Side-chain replacements in a nanobody against a TetR family protein

The target is a TetR family transcriptional regulator C-terminal domain-containing protein from Streptosporangiales.

Target sequence: MPVAEVAELAARLVHAELREDRRRTLARYELALEATRRPELRALYDARGRHFRRTAVALLAAAGSNDPERHGDRLVAFAEGLMFYALAGAGAEPGLDDLRTAVRDFLNGVLR

Starting nanobody, numbered sequentially along the chain: EVQLVESGGGLVQAGGSLRLSCVASGITVEDSNLAWYRQPPGNERDWVATIYERITVYADSVKGRFTVSRDNAKNTLYLQMNSLEPEDTATYYCWDMYNRIWGQGTLVTVSS

Co-folded model of the target and the binder:
Amino acid sequence: MPVAEVAELAARLVHAELREDRRRTLARYELALEATRRPELRALYDARGRHFRRTAVALLAAAGSNDPERHGDRLVAFAEGLMFYALAGAGAEPGLDDLRTAVRDFLNGVLR
Amino acid sequence: EVQLVESGGGLVQAGGSLRLSCVASGITVEDSNLAWYRQPPGNERDWVATIYERITVYADSVKGRFTVSRDNAKNTLYLQMNSLEPEDTATYYCWDMYNRIWGQGTLVTVSS
Repeated sequence: MPVAEVAELAARLVHAELREDRRRTLARYELALEATRRPELRALYDARGRHFRRTAVALLAAAGSNDPERHGDRLVAFAEGLMFYALAGAGAEPGLDDLRTAVRDFLNGVLR
Repeated sequence: EVQLVESGGGLVQAGGSLRLSCVASGITVEDSNLAWYRQPPGNERDWVATIYERITVYADSVKGRFTVSRDNAKNTLYLQMNSLEPEDTATYYCWDMYNRIWGQGTLVTVSS
């Protein structure tokens, strides 16, 4: 899968999390915080986190990464940082073109 | 185990349309990263499209002509191919990116 198409897919997924799926994304962050205090919620939160990581790893492998596990995990962390900064932090909400640029810059950095 | 079975291939005239099906078992199409690839006679497999959740990305050569969709009740992924060209002649494969499982393929022949 071409790197540009990986970037497009990831950018659109993050954009949807900020727009169409905004309420679900906010609920996910609330669950994350509760899971740090309530061990019974930990397995539920981790199951969803595993899904995102598995997808990111598969995308990095498809893009030709030499370390898809590590690069996929970093992609998730990068995307979560962008979303949290926009939704709960001090950041303005990025547009789709801003997300395309950010994800492309990230991928160019890890796929060298 | 995980199994993907493609169908709907055949002979079609240039300008025509076909819909390919990929019936899945052992996975849920709704929750999976699935892709369409194609292998022209005597060539390597080329990426066609990938679907994840509500986001679909397409190779430039098929944009505007091919559409991916799901039927979650039938656990089936579709590829609607319109405005077919002789260059679209290939064996089409469904691929589970996560489990790295290929279907058997279905042959599409586009005559001029």

All structures and binding effects are computed rather than measured, and may be mistaken.

The first variant changes Met97 to Leu and Tyr98 to Met in the nanobody's CDR3, and is expected to be a weaker binder than the starting design. Originally, Met97 rests against target Ala58 and Tyr98 against target Arg54. The variant cannot be placed reliably, so its contacts are unknown, and the starting design remains the incumbent.

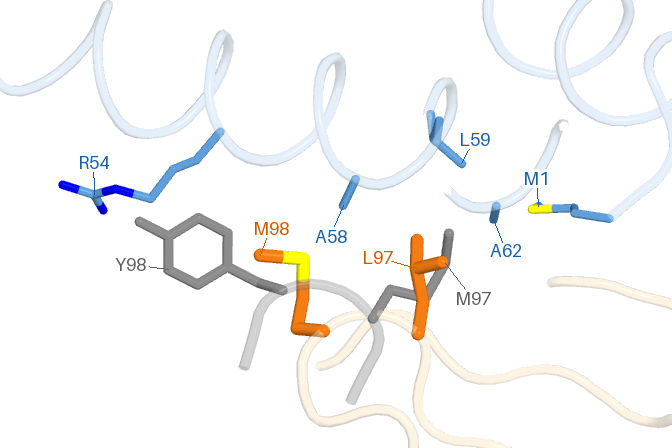
Met97 to Leu and Tyr98 to Met near target Arg54 and Ala58, with old side chains gray, new ones orange and target residues blue. In every panel, a dashed line is a polar contact in that particular model; some don't hold up in repeat predictions, and the text doesn't count them.

Changing Arg54 to Asp and Val57 to Ile in CDR2 is expected to give a weaker binder. In the incumbent, binder Arg54 forms a salt bridge with target Asp21, and Val57 lies against target Leu9. No dependable pose emerges, but an aspartate facing Asp21 would plausibly turn attraction into repulsion.

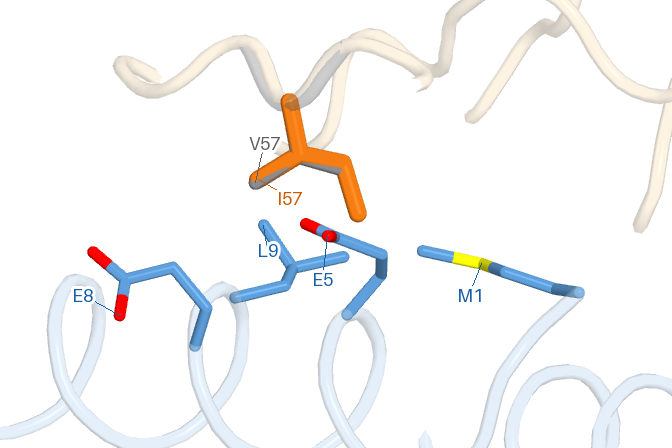
Val57 to Ile, overlaid on the earlier pose, near target Glu5, Glu8 and Leu9.

With Arg54 to Gln and Tyr58 to Phe in CDR2, the nanobody is expected to be a weaker binder. Tyr58 only grazes target Glu5, whereas neutral glutamine cannot preserve the salt bridge to target Asp21. The lost charge is the likelier cause, although the new pose is uncertain.

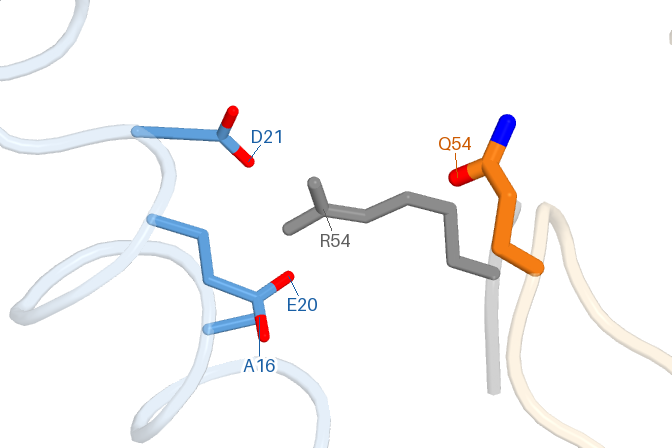
Arg54 to Gln near target Ala16, Glu20 and Asp21.

The CDR2 variant Glu53 to Asp with Ile55 to Phe is expected to be a stronger binder, and becomes the incumbent. Glu53 sits near the like-charged target Asp21, while the shorter Asp53 merely brushes target Leu13. Ile55 contacts target Leu9, Arg12 and Leu13, and Phe55 lies further along that helix, over Arg12, Leu13 and Ala16. Binder Lys63 also gains a salt bridge to target Glu5, though Tyr52 loses a hydrogen bond to target His51. Reduced repulsion and the broad aromatic surface may both help.

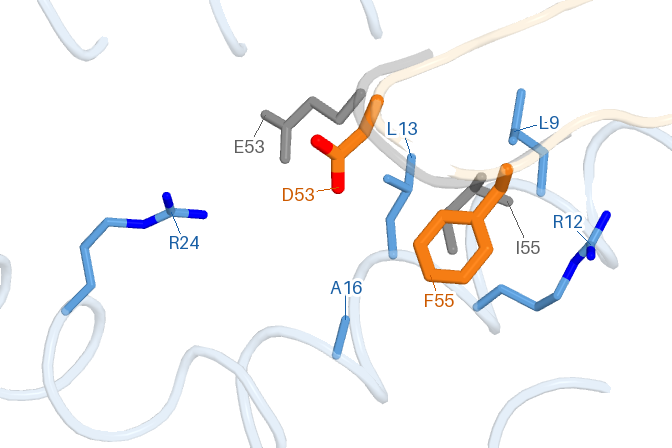
Glu53 to Asp and Ile55 to Phe near target Arg12, Leu13 and Ala16.

A stronger binder is expected from Met97 to Leu with Asn99 to Glu in CDR3, and both are carried forward. Position 97 trades target Ala58 and Leu59 for Ala62, while position 99 loses a faint contact with target Arg54. These contacts do not explain the gain. Leu97 also appears in the first variant, which hints that losing Tyr98 is the problem there, although the backgrounds differ.

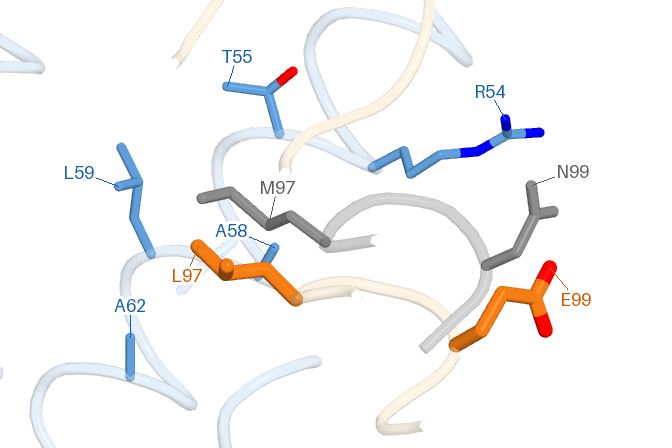
Met97 to Leu and Asn99 to Glu near target Arg54, Ala58 and Ala62.

Tyr52 to Ser in CDR2 with Arg100 to Tyr in CDR3 is expected to make a much weaker binder. Tyr52 sits against target Leu13 and Thr55 and hydrogen-bonds to the latter, whereas Arg100 scarcely reaches target Ala61 and Pro68. The variant has no trustworthy placement, but serine is probably too short to fill the ring's place.

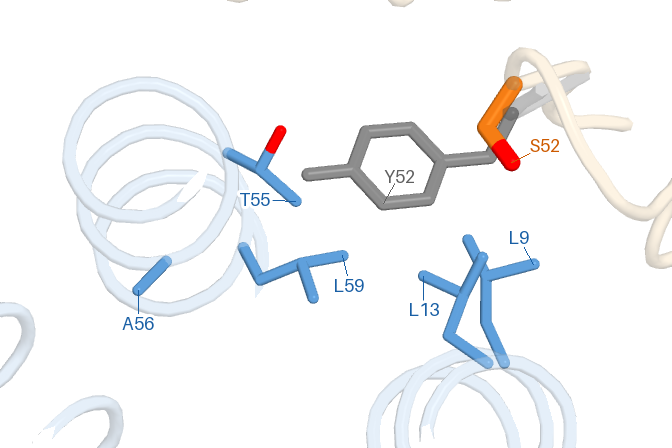
Tyr52 to Ser, overlaid on the earlier pose, near target Leu13 and Thr55.

After Val57 to Trp and Tyr58 to His in CDR2, predicted binding is about the same, and the incumbent stays. The pose shifts: Val57 contacts target Glu5, Glu8 and Leu9, but the bulky tryptophan meets target Arg12 and Leu13. Framework Trp47 leaves target Met1, Pro2 and Glu5 for Arg12, which binder His58 also skims. The new contacts may simply offset the old.

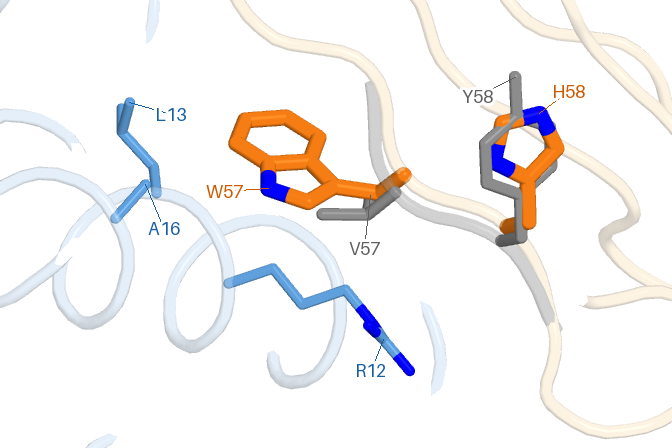
Val57 to Trp and Tyr58 to His near target Arg12 and Leu13, with the old binder overlaid on the new pose.

The variant pairing Arg54 to Gly in CDR2 with Tyr98 to Phe in CDR3 is expected to be a much weaker binder. Glycine removes the partner of target Asp21 and may loosen the loop, while phenylalanine keeps the ring that lies on target Arg54 and Ala58. The glycine seems more disruptive, but no reliable pose confirms this.

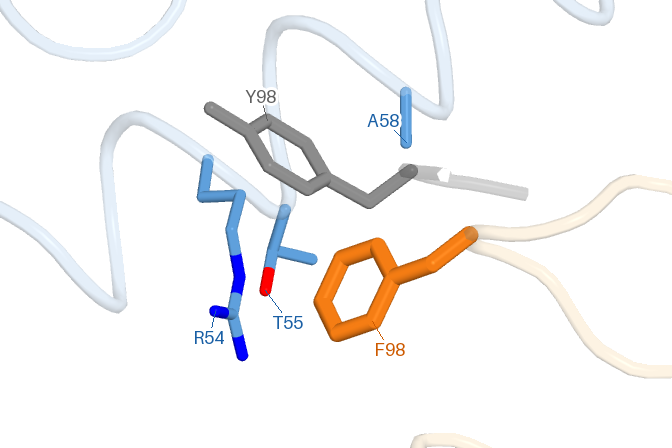
Tyr98 to Phe near target Arg54, Thr55 and Ala58.

In CDR1, Ser32 to Asn with Asn33 to Met is expected to yield a much stronger binder, which becomes the incumbent. Neither residue at position 32 makes a lasting contact. Asn33 hardly reaches target Thr55, but Met33 settles against target Leu59, and binder Tyr98 gains packing and a hydrogen bond with target Thr55. A flexible nonpolar side chain covering a leucine plausibly contributes, although neither replacement is tested alone.

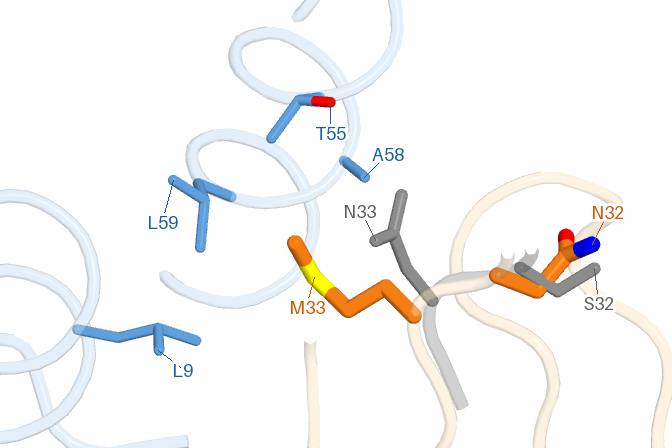
Ser32 to Asn and Asn33 to Met near target Thr55 and Leu59.

Thr28 to Asp and Val29 to Ile, also in CDR1, leave expected binding essentially unchanged and are not kept. Neither position engages the target before or after. A backbone hydrogen bond between binder Thr56 and target Arg12 disappears without evident cost.

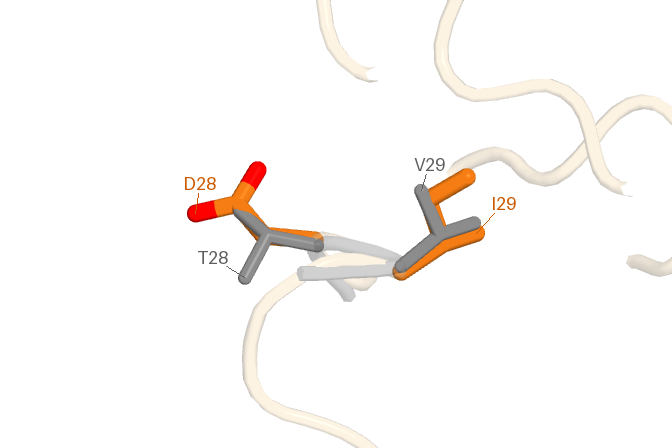
Thr28 to Asp and Val29 to Ile, with no target residue close enough to draw.

A much weaker binder is expected from Arg54 to Thr with Phe55 to Gly in CDR2. The salt bridge to target Asp21 vanishes, and glycine only skims target Arg12 where the ring covers Arg12, Leu13 and Ala16. Binder Tyr52 also loses its hydrogen bond to target His51, present again in the incumbent, and Lys63 its bridge to target Glu5.

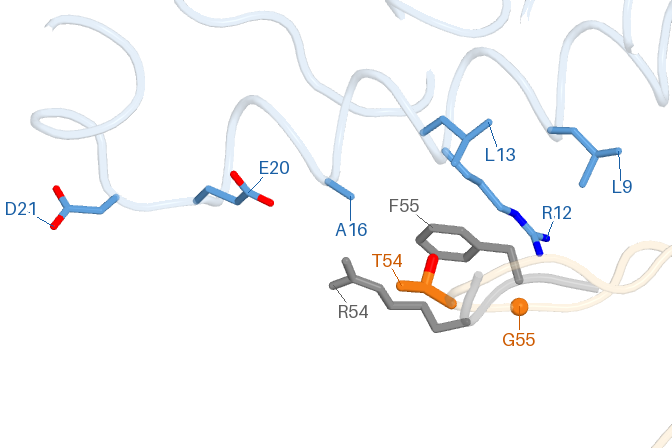
Arg54 to Thr and Phe55 to Gly near target Arg12, Leu13, Ala16 and Asp21.

At the same positions, Arg54 to Gly with Phe55 to Val is expected to produce a much weaker binder. Valine contacts target Leu9 and Arg12 but not Leu13 or Ala16, and glycine offers target Asp21 nothing. A small hydrophobic group apparently cannot make up for losing both ring and charge.

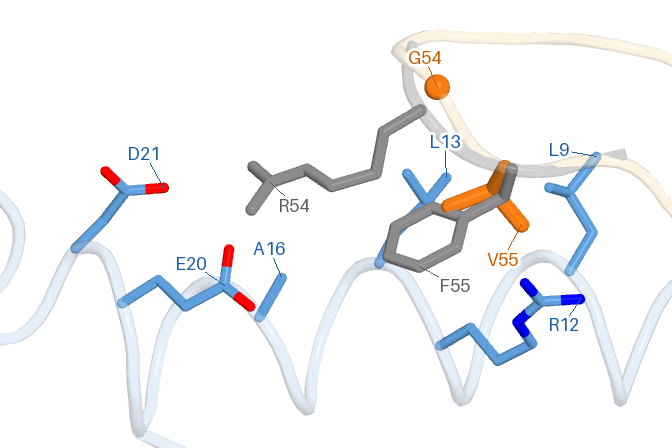
Arg54 to Gly and Phe55 to Val near target Leu9, Arg12 and Asp21.

The variant with Arg54 to Asp in CDR2 and Tyr98 to Phe in CDR3 is expected to be a weaker binder. Asp54 loses hold of target Asp21. Phe98 still lies on target Arg54, Thr55 and Ala58, but lacks the hydroxyl that bonds to Thr55. The incumbent's salt bridge between binder Glu99 and target Arg54 also goes, so several polar losses may share the cost.

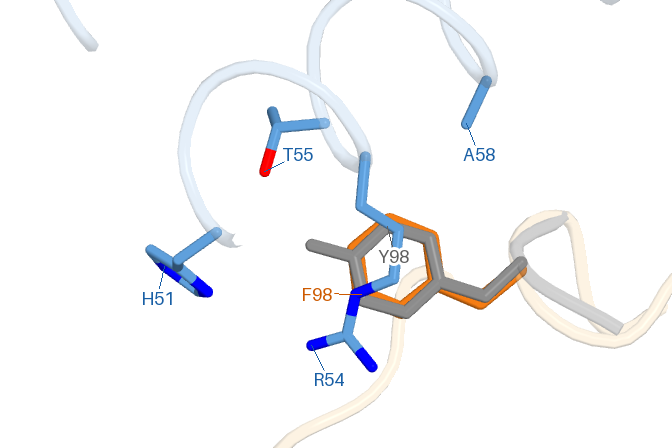
Tyr98 to Phe near target His51, Arg54, Thr55 and Ala58.

Tyr52 to Arg in CDR2 with Tyr98 to Glu in CDR3 is expected to give a comparable binder, and the incumbent stands. Arginine preserves the hydrogen bonds to target His51 and Thr55 while lying along target Leu9 and Leu13, suggesting that a long polar side chain can stand in for tyrosine. Glu98 retains only light contact with target Arg54, Thr55 and Ala58. A new bridge from binder Arg54 to target Glu20 may compensate.

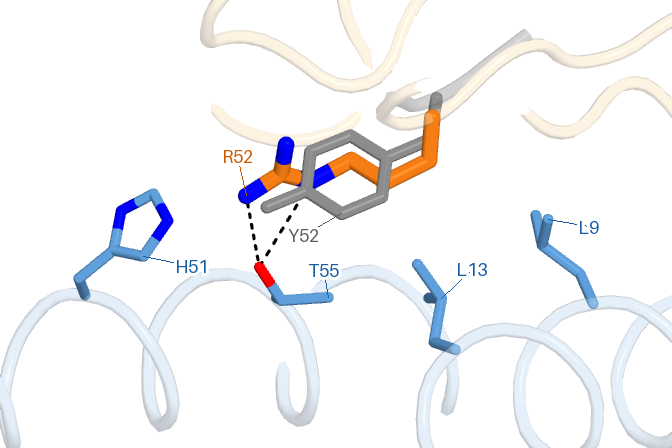
Tyr52 to Arg near target Leu9, Leu13, His51 and Thr55.

Little change in binding is expected from Leu97 to Ile with Glu99 to Leu in CDR3, and neither is retained. Isoleucine fits more closely against target Ala58 and Ala62, and binder Asn32 gains a hydrogen bond to target Arg54. However, Leu99 forfeits the salt bridge to that arginine and Tyr98 loses target Thr55, so the effects may cancel.

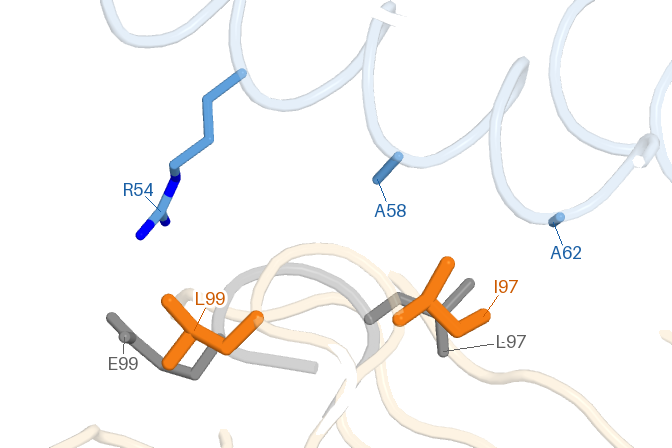
Leu97 to Ile and Glu99 to Leu near target Arg54, Ala58 and Ala62.

With Arg54 to Leu and Phe55 to Pro in CDR2, the nanobody is expected to be a much weaker binder. Its position on the target is unresolved. It lacks both the charge facing target Asp21 and the ring covering target Arg12, Leu13 and Ala16, and proline may also distort the loop.

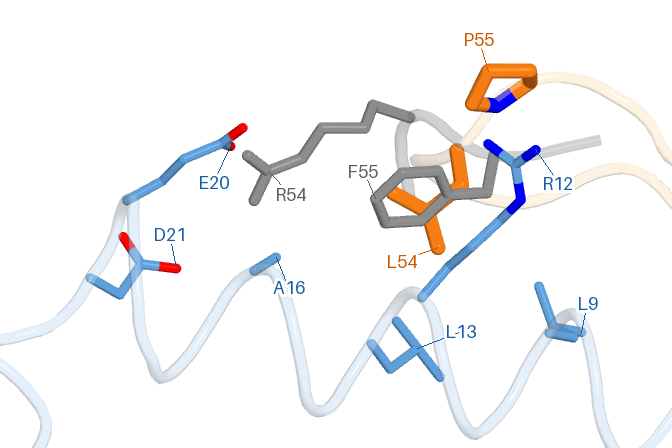
Arg54 to Leu and Phe55 to Pro near target Arg12, Leu13, Ala16 and Asp21.

Changing Val57 to Asp and Tyr58 to His in CDR2 is expected to make a weaker binder. Val57 rests on target Glu8, whereas aspartate brings a negative charge close to target Glu5, and His58 makes no lasting contact. Binder Lys63 loses its bridge to target Glu5, and Phe55 slips off target Ala16. Repulsion from this acidic stretch is a plausible cause.

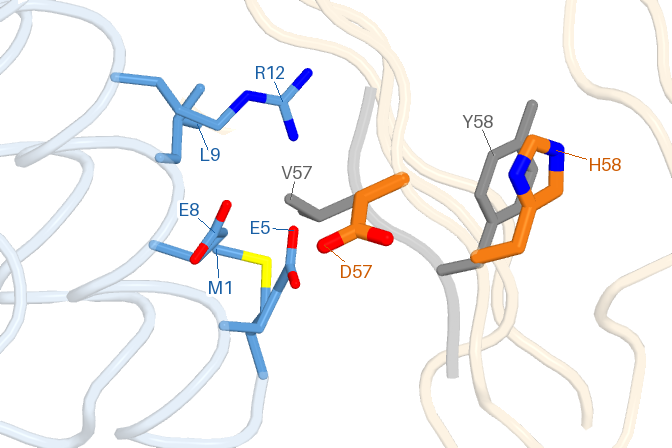
Val57 to Asp and Tyr58 to His near target Glu5 and Glu8.

The CDR2 variant Tyr52 to Asp with Tyr58 to Phe is expected to be a much weaker binder. Asp52 loses the hydrogen bonds to target His51 and Thr55 and only brushes target Leu13, while position 58 keeps its marginal contact with target Glu5. As with serine, insufficient reach at position 52 is the likelier explanation.

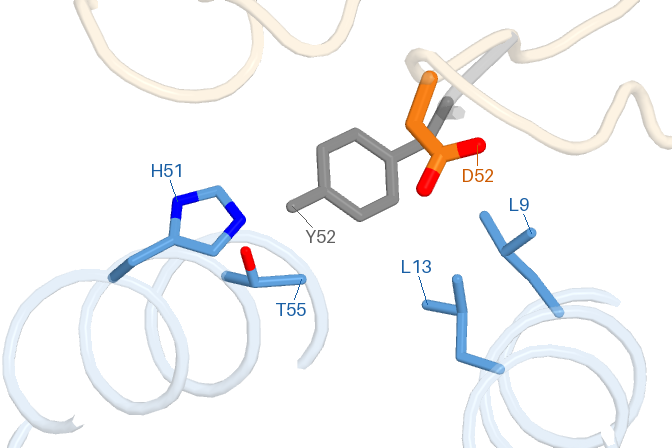
Tyr52 to Asp near target Leu13, His51 and Thr55.

From Thr50 to Ile with Phe55 to Tyr in CDR2, a much weaker binder is expected. Ile50 keeps target Met1 and adds Leu9, and Tyr55 covers the same residues as phenylalanine. Elsewhere, Val57 loses target Glu8 and Lys63 its bridge to target Glu5, but the local contacts do not explain so large a drop.

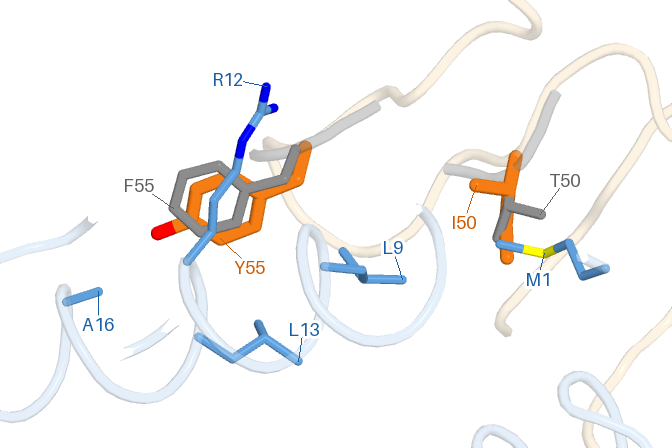
Thr50 to Ile and Phe55 to Tyr near target Met1, Leu9, Arg12 and Leu13.

The best design overall carries Ser32 to Asn, Asn33 to Met, Glu53 to Asp, Ile55 to Phe, Met97 to Leu and Asn99 to Glu. It is expected to be a much stronger binder than the starting nanobody, and its interface is modelled with confidence.

Final sequence: EVQLVESGGGLVQAGGSLRLSCVASGITVEDNMLAWYRQPPGNERDWVATIYDRFTVYADSVKGRFTVSRDNAKNTLYLQMNSLEPEDTATYYCWDLYERIWGQGTLVTVSS

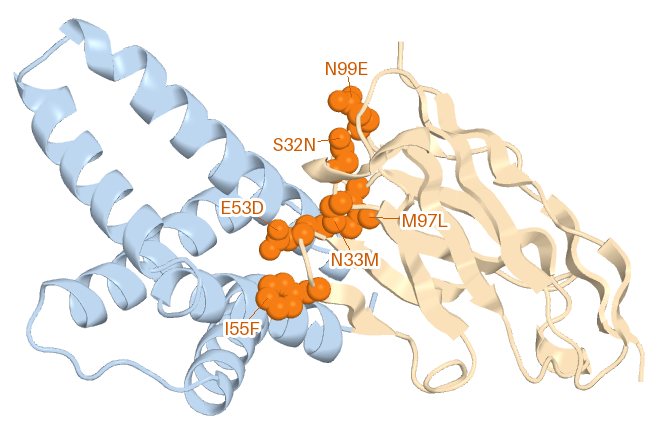
The final complex, with the target pale blue, the binder pale orange and side chains that differ from the start as orange spheres.

The predictions favor a CDR2 with arginine at 54 facing target Asp21, phenylalanine at 55 over target Arg12, Leu13 and Ala16, and a long hydrogen-bonding side chain at 52, tyrosine or possibly arginine, reaching target His51 and Thr55. They also favor Met33 against target Leu59 and Tyr98 along target Arg54, Thr55 and Ala58, though that tyrosine appears less essential. Framework Trp47 covers the target's N-terminus, and binder Lys63 and Glu99 pair with target Glu5 and Arg54, respectively.

The predictions disfavor losing the positive charge at binder position 54, short side chains at 52, small residues or proline at 55, an acid at 57, and Ile50 combined with Tyr55. Because every variant carries two replacements, these single-position preferences remain inferences.